A binder for this site on the IroE protein from Cytobacillus has to meet a surface of mixed chemistry, where aromatic and aliphatic side chains from strands and helices lie beside glutamates and lysines. Covering nonpolar groups is generally favorable, whereas taking water away from a charge carries a cost unless a polar partner replaces it. The binder here is a 120-residue nanobody, examined as a ranked series of variants. All structures and binding outcomes described are computed rather than measured.

Target sequence: MMGDGKVLHGEIQQWTVHSKTKQDYVISIHMPESPPPPEGYGVLYVLDGDAYFQLIKEVIRLQAKRSAKTGVSEVIIVGIGYGAKDFHSRRVFDFTPPAESDQLPLRPDGSAWGDTGGAEQFYNFIDYELKPAINKEFPVNQENQSLFGHSLGGLFTLMTMMKNPTSYQAYFACSPSIWWNGEALMQEVPAFMERFEQRHENLDIRLFLAAGGDEKEHLLIAVRKYYEKINEMEQLSVIYKEIEGENHASIIPTVLSTGLRFLR

Starting nanobody: QVQLVESGGGVVQPGRSLRLSCAASGFNIILYVMGWYRQAPGKQRELVASIGIMFGRTNYADSVKGRFTISRDNSKNTMYLQMNSLKPEDTAVYYCAKENLTRPGVIDYWGQGTQVTVSS

The two are predicted to dock like this:
């Protein structure tokens, strides 16, 4: 009876999950309207679910109705959020590696960033608990998994790809905070490139990078530098879109259609 | 560290009810198939009831259908077994179990067990 078609369509389901990292997560799931393809549904994991889950869900809902025209397919959407008023401090901890305190600039208001360095624990929660549970509960295509992140979530998205590029088949990193901790991510790029070319030469792994043209200069410089280096890899499909007139707050809606199309 | 702690066992007369609890720590019960198993003297450990990932689809052994109800409280990370209309045949040590994510039917962790005795 494994193929009896008991898939909840069109509903948003939410669960609070108590994490070992002392962060509680609100996991939001939206199932496609249509029954699964023979190979199963693709899955899009959305970091900052509190901010982006609903927006991304609605863009997919509208565009997937005309998939042949838009190039956007129905997928299961999994939002990873906090549901709490203090989600900003929680996301900073989850999205960042350990940092030297003298490598972090103060926030624009002069305050410190708070707790950092939870990224490995957060990666482990997603890759070893959440994804396997989703894969077991739903008829998913494990060959069509994607991760979306913005800002510090974009940094985490790149860290995930570089740590284990087969975790997902597509990565959407929007305005990623590569400047974080003195651009420490860049120090890992050479080793990543060497490992990837040796171990993944025939894999279809895709990276969509985006940034607003009106982003802060140090963010743009870091993203362009990352793109130029990663783009040297023939085995990784990379696209970078820098959108004139958009800024850190306005970039997401502008790039969603392009990014979602590229993830498939 | 993963821990499963059962409670609520005891001695009761036939026809009465008991409620077992399994307090879990070190993992999120909503993300795993959880089960109640029992082992009567001289018998092998058998599945009594299970509750699925996220949506909590339940399954029951034929011998307990209609009498036992498995449930969970995700906010307390706790699983329950409501046992109604108890029979002497239900006498056993009851164990809470956490199933492996990738190997169906394989149990990662067992609780220490709680004794249920149904006798007049």
């Amino acid at each position: 009876m494994m193929g009896d078609g008991k898939v909840l369509h069109g509903e948003i389901q939410q669960w609070t999950v108590h994490s070992k990292t002392k962060q509680d997560y609100v996991i939001s799931i939206h199932m496609p309207e249509s029954p699964p393809p023979p190979e199963g549904y693709g899955v899009l994991y959305v970091l900052d679910g509190d901010a982006y889950f609903q927006l991304i869900k609605e863009v997919i809902r509208l565009q997937a109705k005309r998939s042949a025209k838009t190039g956007v397919s129905e997928v299961i959407i999994v939002g990873i959020g906090y549901g709490a008023k203090d989600f900003h401090s929680r996301r900073v901890f989850d999205f960042t590696p350990p940092a030297e305190s003298d490598q972090l600039p103060l926030r624009p208001d002069g305050s410190a960033w708070g707790d950092t360095g939870g990224a490995e624990q957060f990666y482990n929660f997603i890759d070893y608990e959440l994804k396997p549970a989703i894969n077991k509960e739903f008829p998913v295509n494990q060959e069509n998994q994607s991760l979306f992140g913005h800002s510090l979530g974009g940094l985490f998205t790149l860290m995930t790809m570089m740590k284990n590029p087969t975790s997902y088949q597509a990565y959407f990193a929007c305005s990623p905070s590569i400047w974080w901790n003195g651009e420490a991510l860049m120090q890992e790029v050479p080793a990543f490139m060497e490992r990837f070319e040796q171990r993944h030469e025939n894999l279809d792994i895709r990276l969509f990078l985006a940034a607003g043209g009106d982003e802060k200069e140090h963010l743009l410089i870091a993203v362009r530098k990352y793109y130029e280096k990663i783009n040297e890899m023939e085995q990784l499909s990379v696209i970078y879109k820098e959108i004139e007139g958009e800024n850190h707050a306005s970039i997401i809606p502008t790039v969603l259609s392009t990014g979602l199309r590229f993830l498939r | 560290q993963v821990q499963l702690v059962e409670s609520g066992g005891g001695v009761v007369q036939p026809g009465r009810s008991l409620r077992l609890s399994c307090a879990a720590s070190g993992f999120n019960i909503i993300l795993y198939v959880m089960g109640w198993y029992r082992q009567a003297p001289g018998k092998q450990r058998e599945l009594v009831a299970s509750i699925g990932i996220m949506f909590g689809r339940t399954n029951y052994a034929d011998s307990v259908k209609g009498r036992f109800t498995i449930s969970r409280d995700n906010s307390k990370n706790t699983m329950y077994l409501q046992m109604n209309s108890l029979k002497p045949e239900d006498t056993a040590v009851y164990y809470c179990a956490k199933e492996n994510l990738t190997r169906p039917g394989v149990i990662d962790y067992w609780g220490q067990g709680t004794q249920v005795t149904v006798s007049s």

Numbering is sequential along each chain and follows no antibody scheme. In the starting model, CDR1 reaches from target W15 and V17, on a strand, to the helical residues E129 and A133. CDR2 lies against target W15 and the stretch from A133 to F138, and CDR3 meets target P132, A133 and K136. Each trial mutates the parent, the best design up to that point.

## Trial 1: positions 31, 53 and 55

The mutations are L to K at position 31, I to Q at position 53 and F to E at position 55, and their predicted effect is unfavorable for binding. In the parent, binder L31 rests against target E129 and A133, binder I53 against A133 and K136, and binder F55 against Q13, W15, E137 and F138. The variant cannot be placed reliably on the target. Loss of nonpolar contact is a likely cause, although no single mutation can be blamed.

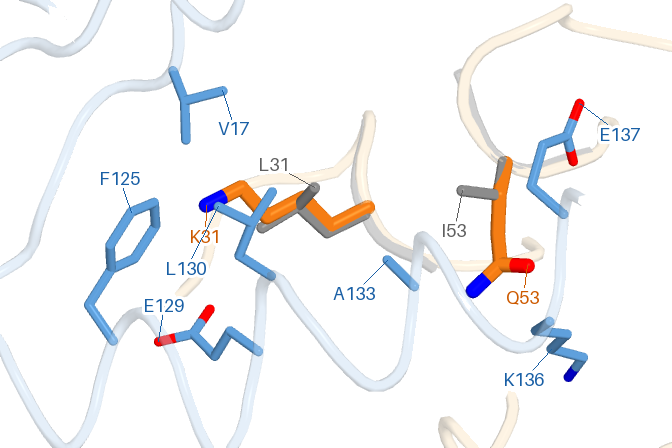
L to K at position 31 and I to Q at position 53 are overlaid on the parent's pose, with old side chains gray, new ones orange and target residues, including E129, A133 and K136, blue. The close-ups each come from a single predicted structure, whose polar contacts are dashed; the text counts only contacts that most of the models share.

## Trial 2: position 31

With L to N at position 31 alone, the binder is predicted to bind the target less avidly. Leucine contacts target E129 and A133, whereas the asparagine variant has no dependable binding geometry. A small polar amide is probably a poor partner for the alanine methyl group and the glutamate's methylenes.

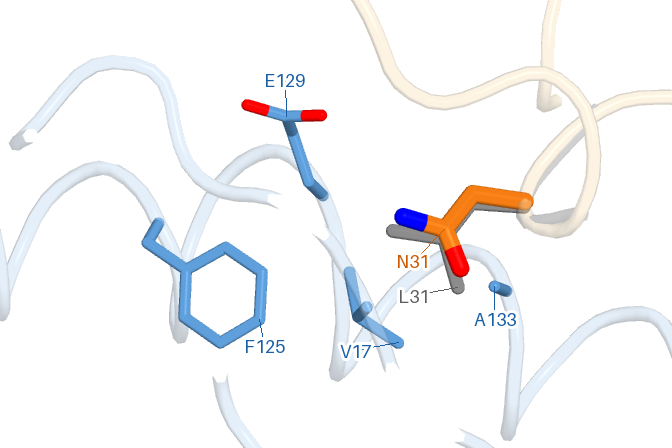
L to N at position 31 is overlaid on the parent's pose beside target V17, F125, E129 and A133.

## Trial 3: position 99

E to D at position 99, in CDR3, is expected to leave the complex about as stable as before. The glutamate forms a salt bridge with target K136, which aspartate, one methylene shorter, scarcely reaches. The ion pair thus seems to contribute little, perhaps because water solvates both charges well. The parent is retained.

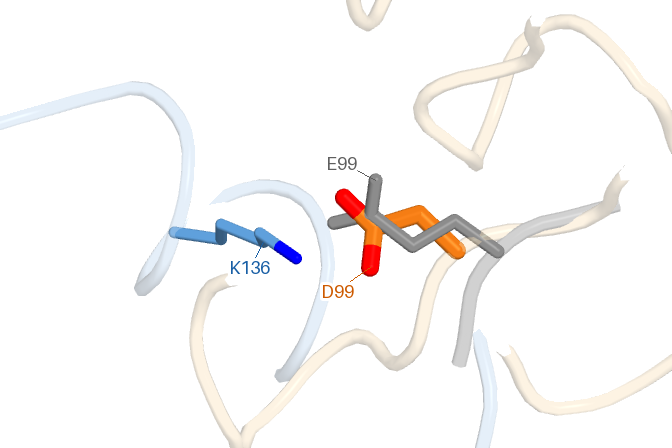
E to D at position 99 is shown with target K136.

## Trial 4: position 31

Here L to D at position 31 lowers predicted binding, and no trustworthy pose emerges. Aspartate gives up leucine's nonpolar surface against target A133 and would bring a negative charge near target E129. Because neutral asparagine also ranks lower, lost hydrophobic contact is a simpler explanation than repulsion alone.

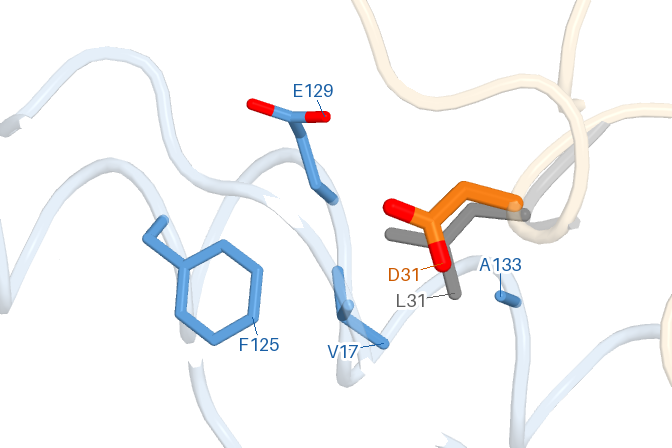
L to D at position 31 is overlaid on the parent's pose near target V17, F125, E129 and A133.

## Trial 5: position 55

The variant with F to L at position 55, in CDR2, is predicted to perform far better against the target than the parent. Leucine keeps phenylalanine's contacts with target W15, E137 and F138, leaves Q13, and reaches the loop residues G5, K6 and V7. Its backbone also hydrogen bonds to target E137 and to the backbone of G5. Elsewhere, binder Y32 gains a hydrogen bond to target E129, and binder N100 loses its backbone bond to target K136. The smaller, still hydrophobic side chain plausibly lets the target loop settle against CDR2. This variant becomes the parent.

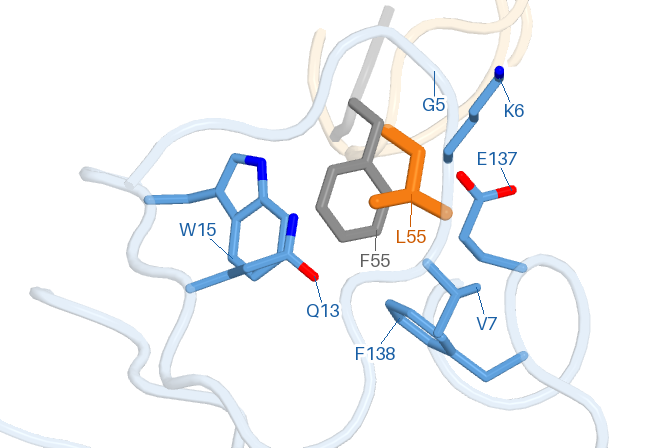
F to L at position 55 is shown with target G5, K6, V7, W15, E137 and F138.

## Trial 6: position 32

On mutation of Y to F at position 32, in CDR1, modelled binding drops. Removing the hydroxyl abolishes the hydrogen bond to target E129, and the remaining ring only grazes that residue. Binder N28 picks up a hydrogen bond to the same glutamate, but this apparently does not compensate.

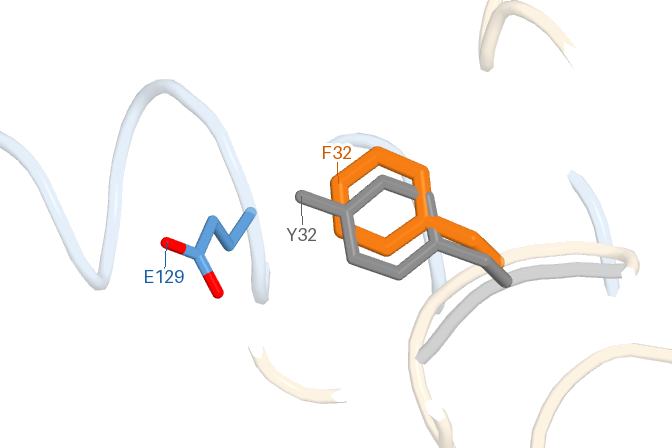
Y to F at position 32 is shown with target E129.

## Trial 7: position 30

The mutation is I to V at position 30, in CDR1, and its computed effect is favorable for binding. Isoleucine lies against target W15, while the shorter valine contacts V17 on the same strand. Binder N28 gains backbone and side-chain hydrogen bonds to target E129, and framework residue N74 meets target T16. Trimming one carbon may allow CDR1 to seat more closely. The mutation is carried forward.

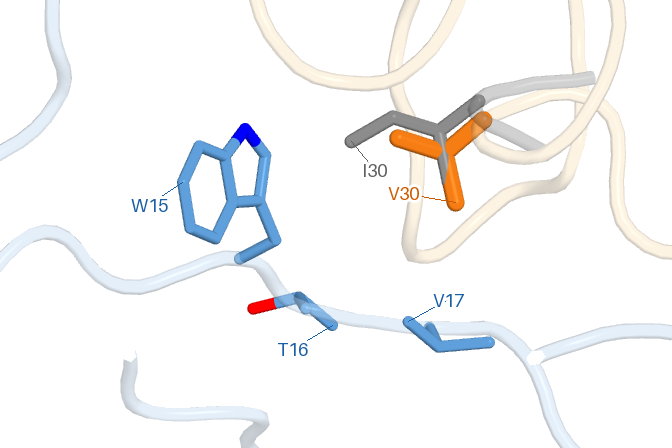
I to V at position 30 is shown with target W15, T16 and V17.

## Trial 8: position 28

With N to H at position 28, in CDR1, the binder is expected to hold the target less tightly. Asparagine touches target V17 and hydrogen bonds to E129. Histidine spreads over target V17, H18, S19 and F125 but makes no such bonds. Binder N74 also leaves target T16, and binder S75 loses a backbone hydrogen bond to target H18. The ring's broader contact seems not to repay these losses.

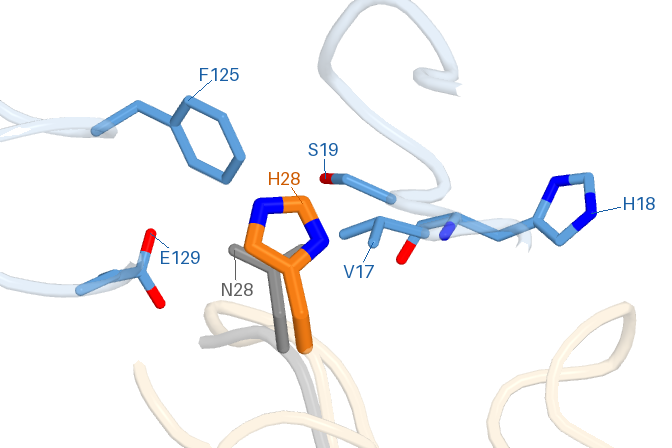
N to H at position 28 is shown with target V17, H18, S19, F125 and E129.

## Trial 9: position 54

M to V at position 54, in CDR2, is expected to weaken the complex greatly. Methionine nestles against target W15 and I134 while its backbone hydrogen bonds to W15. The valine variant has no reliable placement. A short, beta-branched side chain probably cannot reach as far and may strain the local backbone.

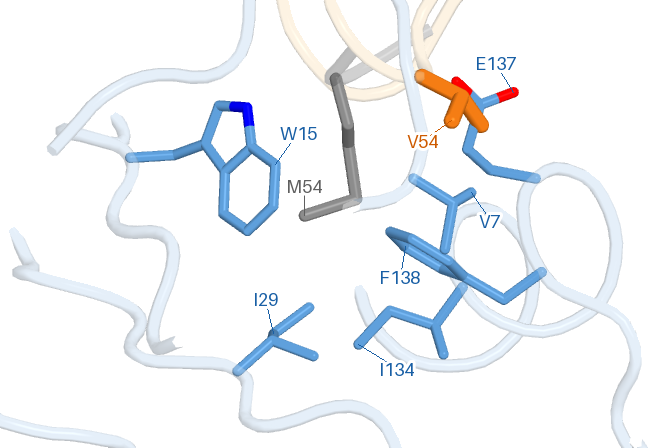
M to V at position 54 is overlaid on the parent's pose among target W15, I29, I134 and F138.

## Trial 10: position 56

Here G to A at position 56, in CDR2, reduces computed binding. Glycine only brushes target E137, alanine only brushes target G3, and binder N74 loses contact with target T16. These marginal contacts do not explain the result well. The loop may need a conformation that glycine adopts more easily.

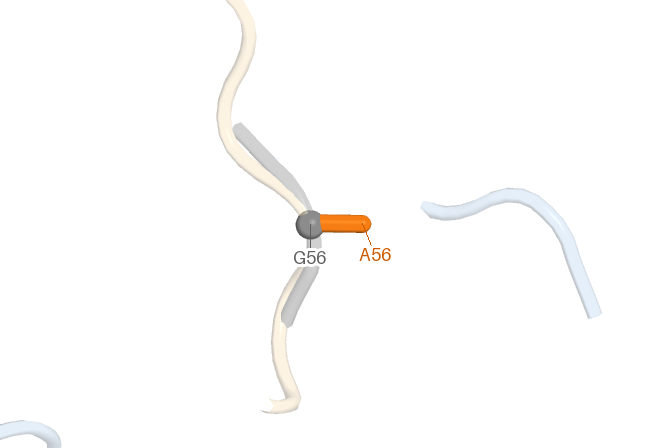
G to A at position 56 is shown, with no target residue near enough to be drawn.

## Trial 11: position 28

Against the target, the variant with N to L at position 28 is predicted to perform far worse than the parent, and its pose is uncertain. Leucine could in principle keep the contact with target V17, but its side chain cannot hydrogen bond to E129. Together with the histidine result, this suggests that added bulk is poorly accommodated here.

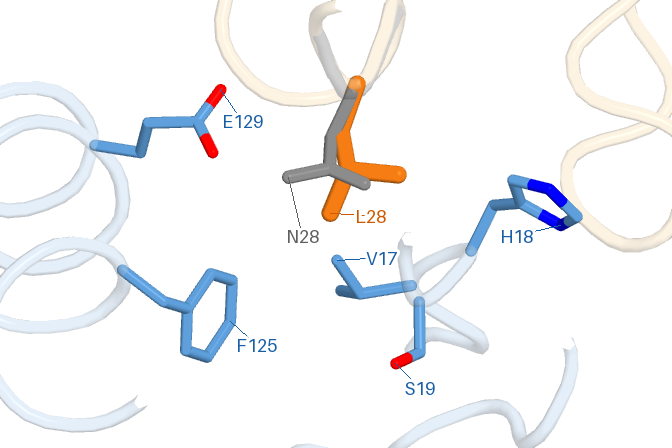
N to L at position 28 is overlaid on the parent's pose beside target V17, H18, F125 and E129.

## Trial 12: position 55

After mutation of L to T at position 55, modelled binding falls steeply. Threonine hydrogen bonds to target E137 but loses leucine's packing with G5, K6, V7, W15, E137 and F138. Binder N28 exchanges its backbone bond to target E129 for a bond to the backbone of target H18, and binder N74 leaves target T16. Threonine is probably too small and polar to fill this space.

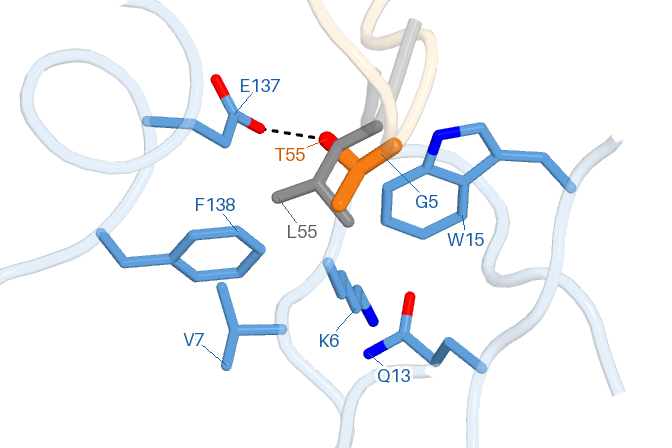
L to T at position 55 is shown with target G5, V7, W15, E137 and F138.

## Trial 13: position 54

For M to L at position 54, the predicted effect on binding is unfavorable. Leucine preserves the packing and backbone hydrogen bond with target W15 but touches E137 in place of I134. Binder N28 shifts its hydrogen bonding from target E129 to H18, binder L31 gains contact with target V17, and binder N74 loses target T16. The penalty is milder than with valine, consistent with side-chain reach mattering here.

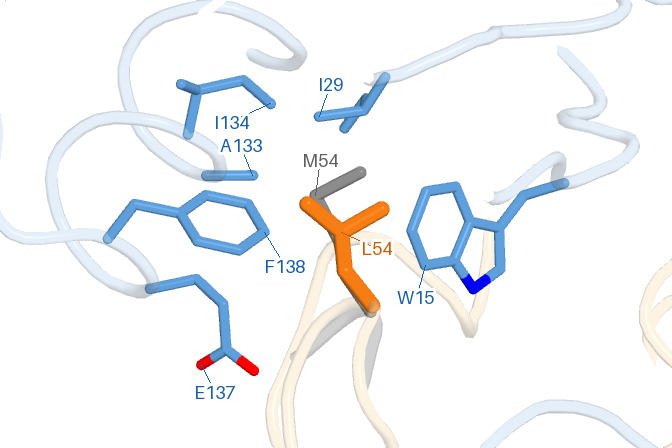
M to L at position 54 is shown with target W15, I134 and E137.

## Trial 14: position 54

With M to K at position 54, the binder is predicted to bind far less avidly, and no credible bound arrangement is found. Lysine is long and unbranched like methionine, but would carry a charge into the nonpolar surroundings of target W15 and I134. Length without hydrophobicity appears insufficient.

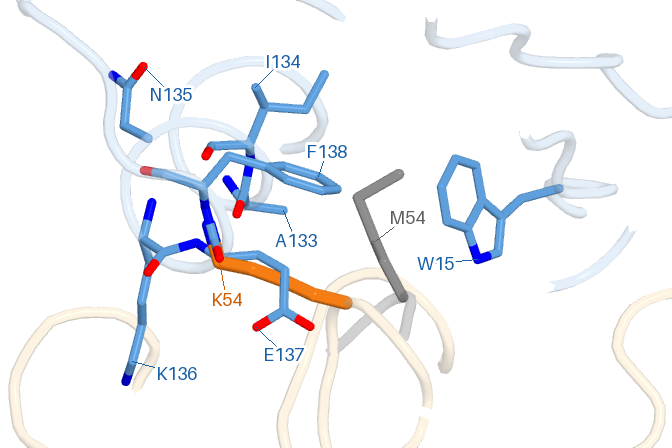
M to K at position 54 is overlaid on the parent's pose among target W15, A133, I134 and F138.

## Trial 15: position 55

L to H at position 55 is expected to weaken the complex severely. Leucine fits between the target's G5 to V7 loop and its W15, E137 and F138, whereas the histidine variant cannot be positioned with confidence. Since phenylalanine and threonine also rank far below leucine, both the flat shape and the polarity of imidazole may count against it.

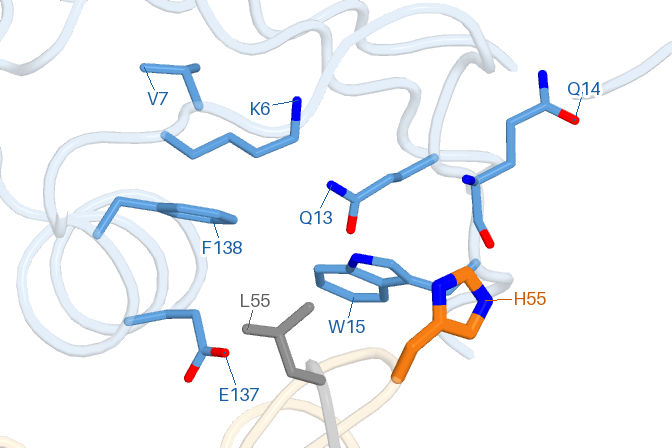
L to H at position 55 is shown with target K6, V7, Q13, W15, E137 and F138.

## Trial 16: position 57

Here R to E at position 57, in CDR2, sharply lowers predicted binding. Arginine lies along target G5, hydrogen bonds to its backbone and forms a salt bridge with target E137. The variant's placement is unresolved. Glutamate cannot donate that hydrogen bond and would probably be repelled by E137.

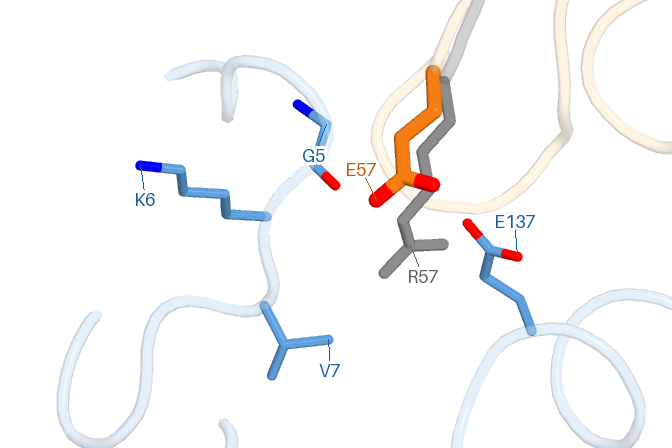
R to E at position 57 is overlaid on the parent's pose near target G5, K6, V7 and E137.

## Trial 17: positions 28, 54 and 57

The variant combining N to A at position 28, M to L at position 54 and R to K at position 57 is computed to perform better than the parent. Binder A28 gives up the hydrogen bonds to target E129 and sits against V17 and H18. Binder L54 keeps its interactions with target W15 and trades I134 for E137. Binder K57 only skims target G3 and G5, without arginine's salt bridge or hydrogen bond. Meanwhile, binder L31 gains contacts with target V17 and F125, and binder S75 loses its backbone bond to target H18.

Closer nonpolar packing by CDR1 may outweigh the lost polar bonds, but no mutation can be credited individually. Leucine at position 54 ranks lower on its own, so its presence here does not show that it helps. All three mutations are kept.

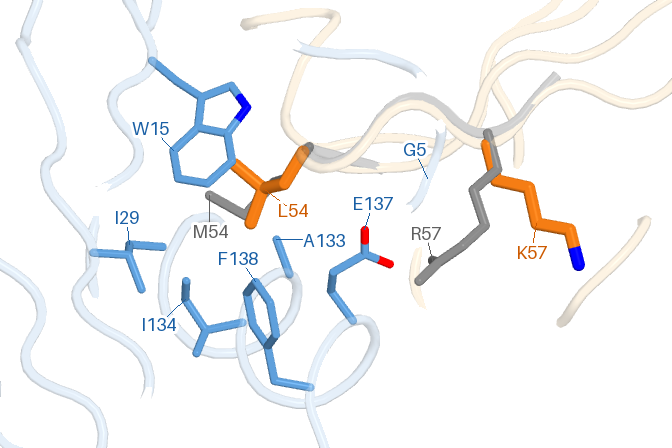
M to L at position 54 and R to K at position 57 are shown with target G5, W15, I134 and E137.

## The preferred interface

The trial 17 variant is the best overall, with a confidently modelled interface and predicted binding far better than that of the starting design. It differs from the start by carrying A28, V30, L54, L55 and K57.

Final nanobody: QVQLVESGGGVVQPGRSLRLSCAASGFAIVLYVMGWYRQAPGKQRELVASIGILLGKTNYADSVKGRFTISRDNSKNTMYLQMNSLKPEDTAVYYCAKENLTRPGVIDYWGQGTQVTVSS

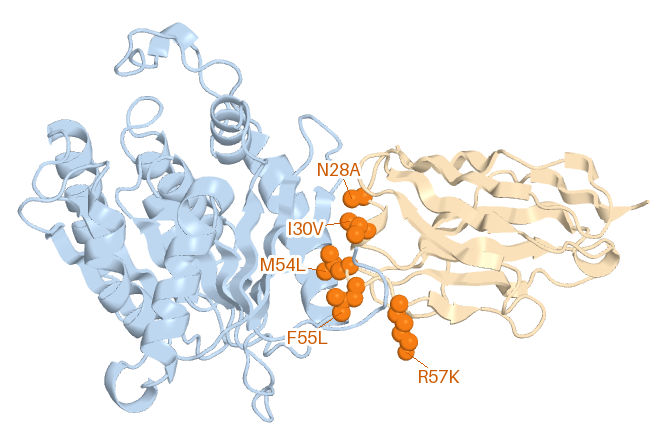
The whole final complex is shown with the target pale blue, the binder pale orange and side chains that differ from the start as orange spheres.

The predictions favor an interface carried by aliphatic side chains at binder positions 31, 54 and 55. Position 55 does best with leucine, set among target V7, W15 and F138, and much less well with a ring or a small polar residue. Position 54 calls for a hydrophobic side chain with enough reach beside target W15: methionine, or leucine in the final combination, but neither valine nor lysine. Position 31 prefers leucine to polar or charged residues, and in the final model it covers target V17, F125, E129, L130 and A133.

Around this core, the predictions favor compact binder residues, with valine at position 30, glycine at 56, and asparagine or, in combination, alanine at 28, where histidine and leucine are best avoided. Polar contacts are of unequal value. The hydroxyl of binder Y32 facing target E129 appears worth keeping, whereas the salt bridge to target K136 seems dispensable. Binder position 57 accepts arginine or, in the final combination, lysine, and a negative charge there, near target E137, is strongly disfavored.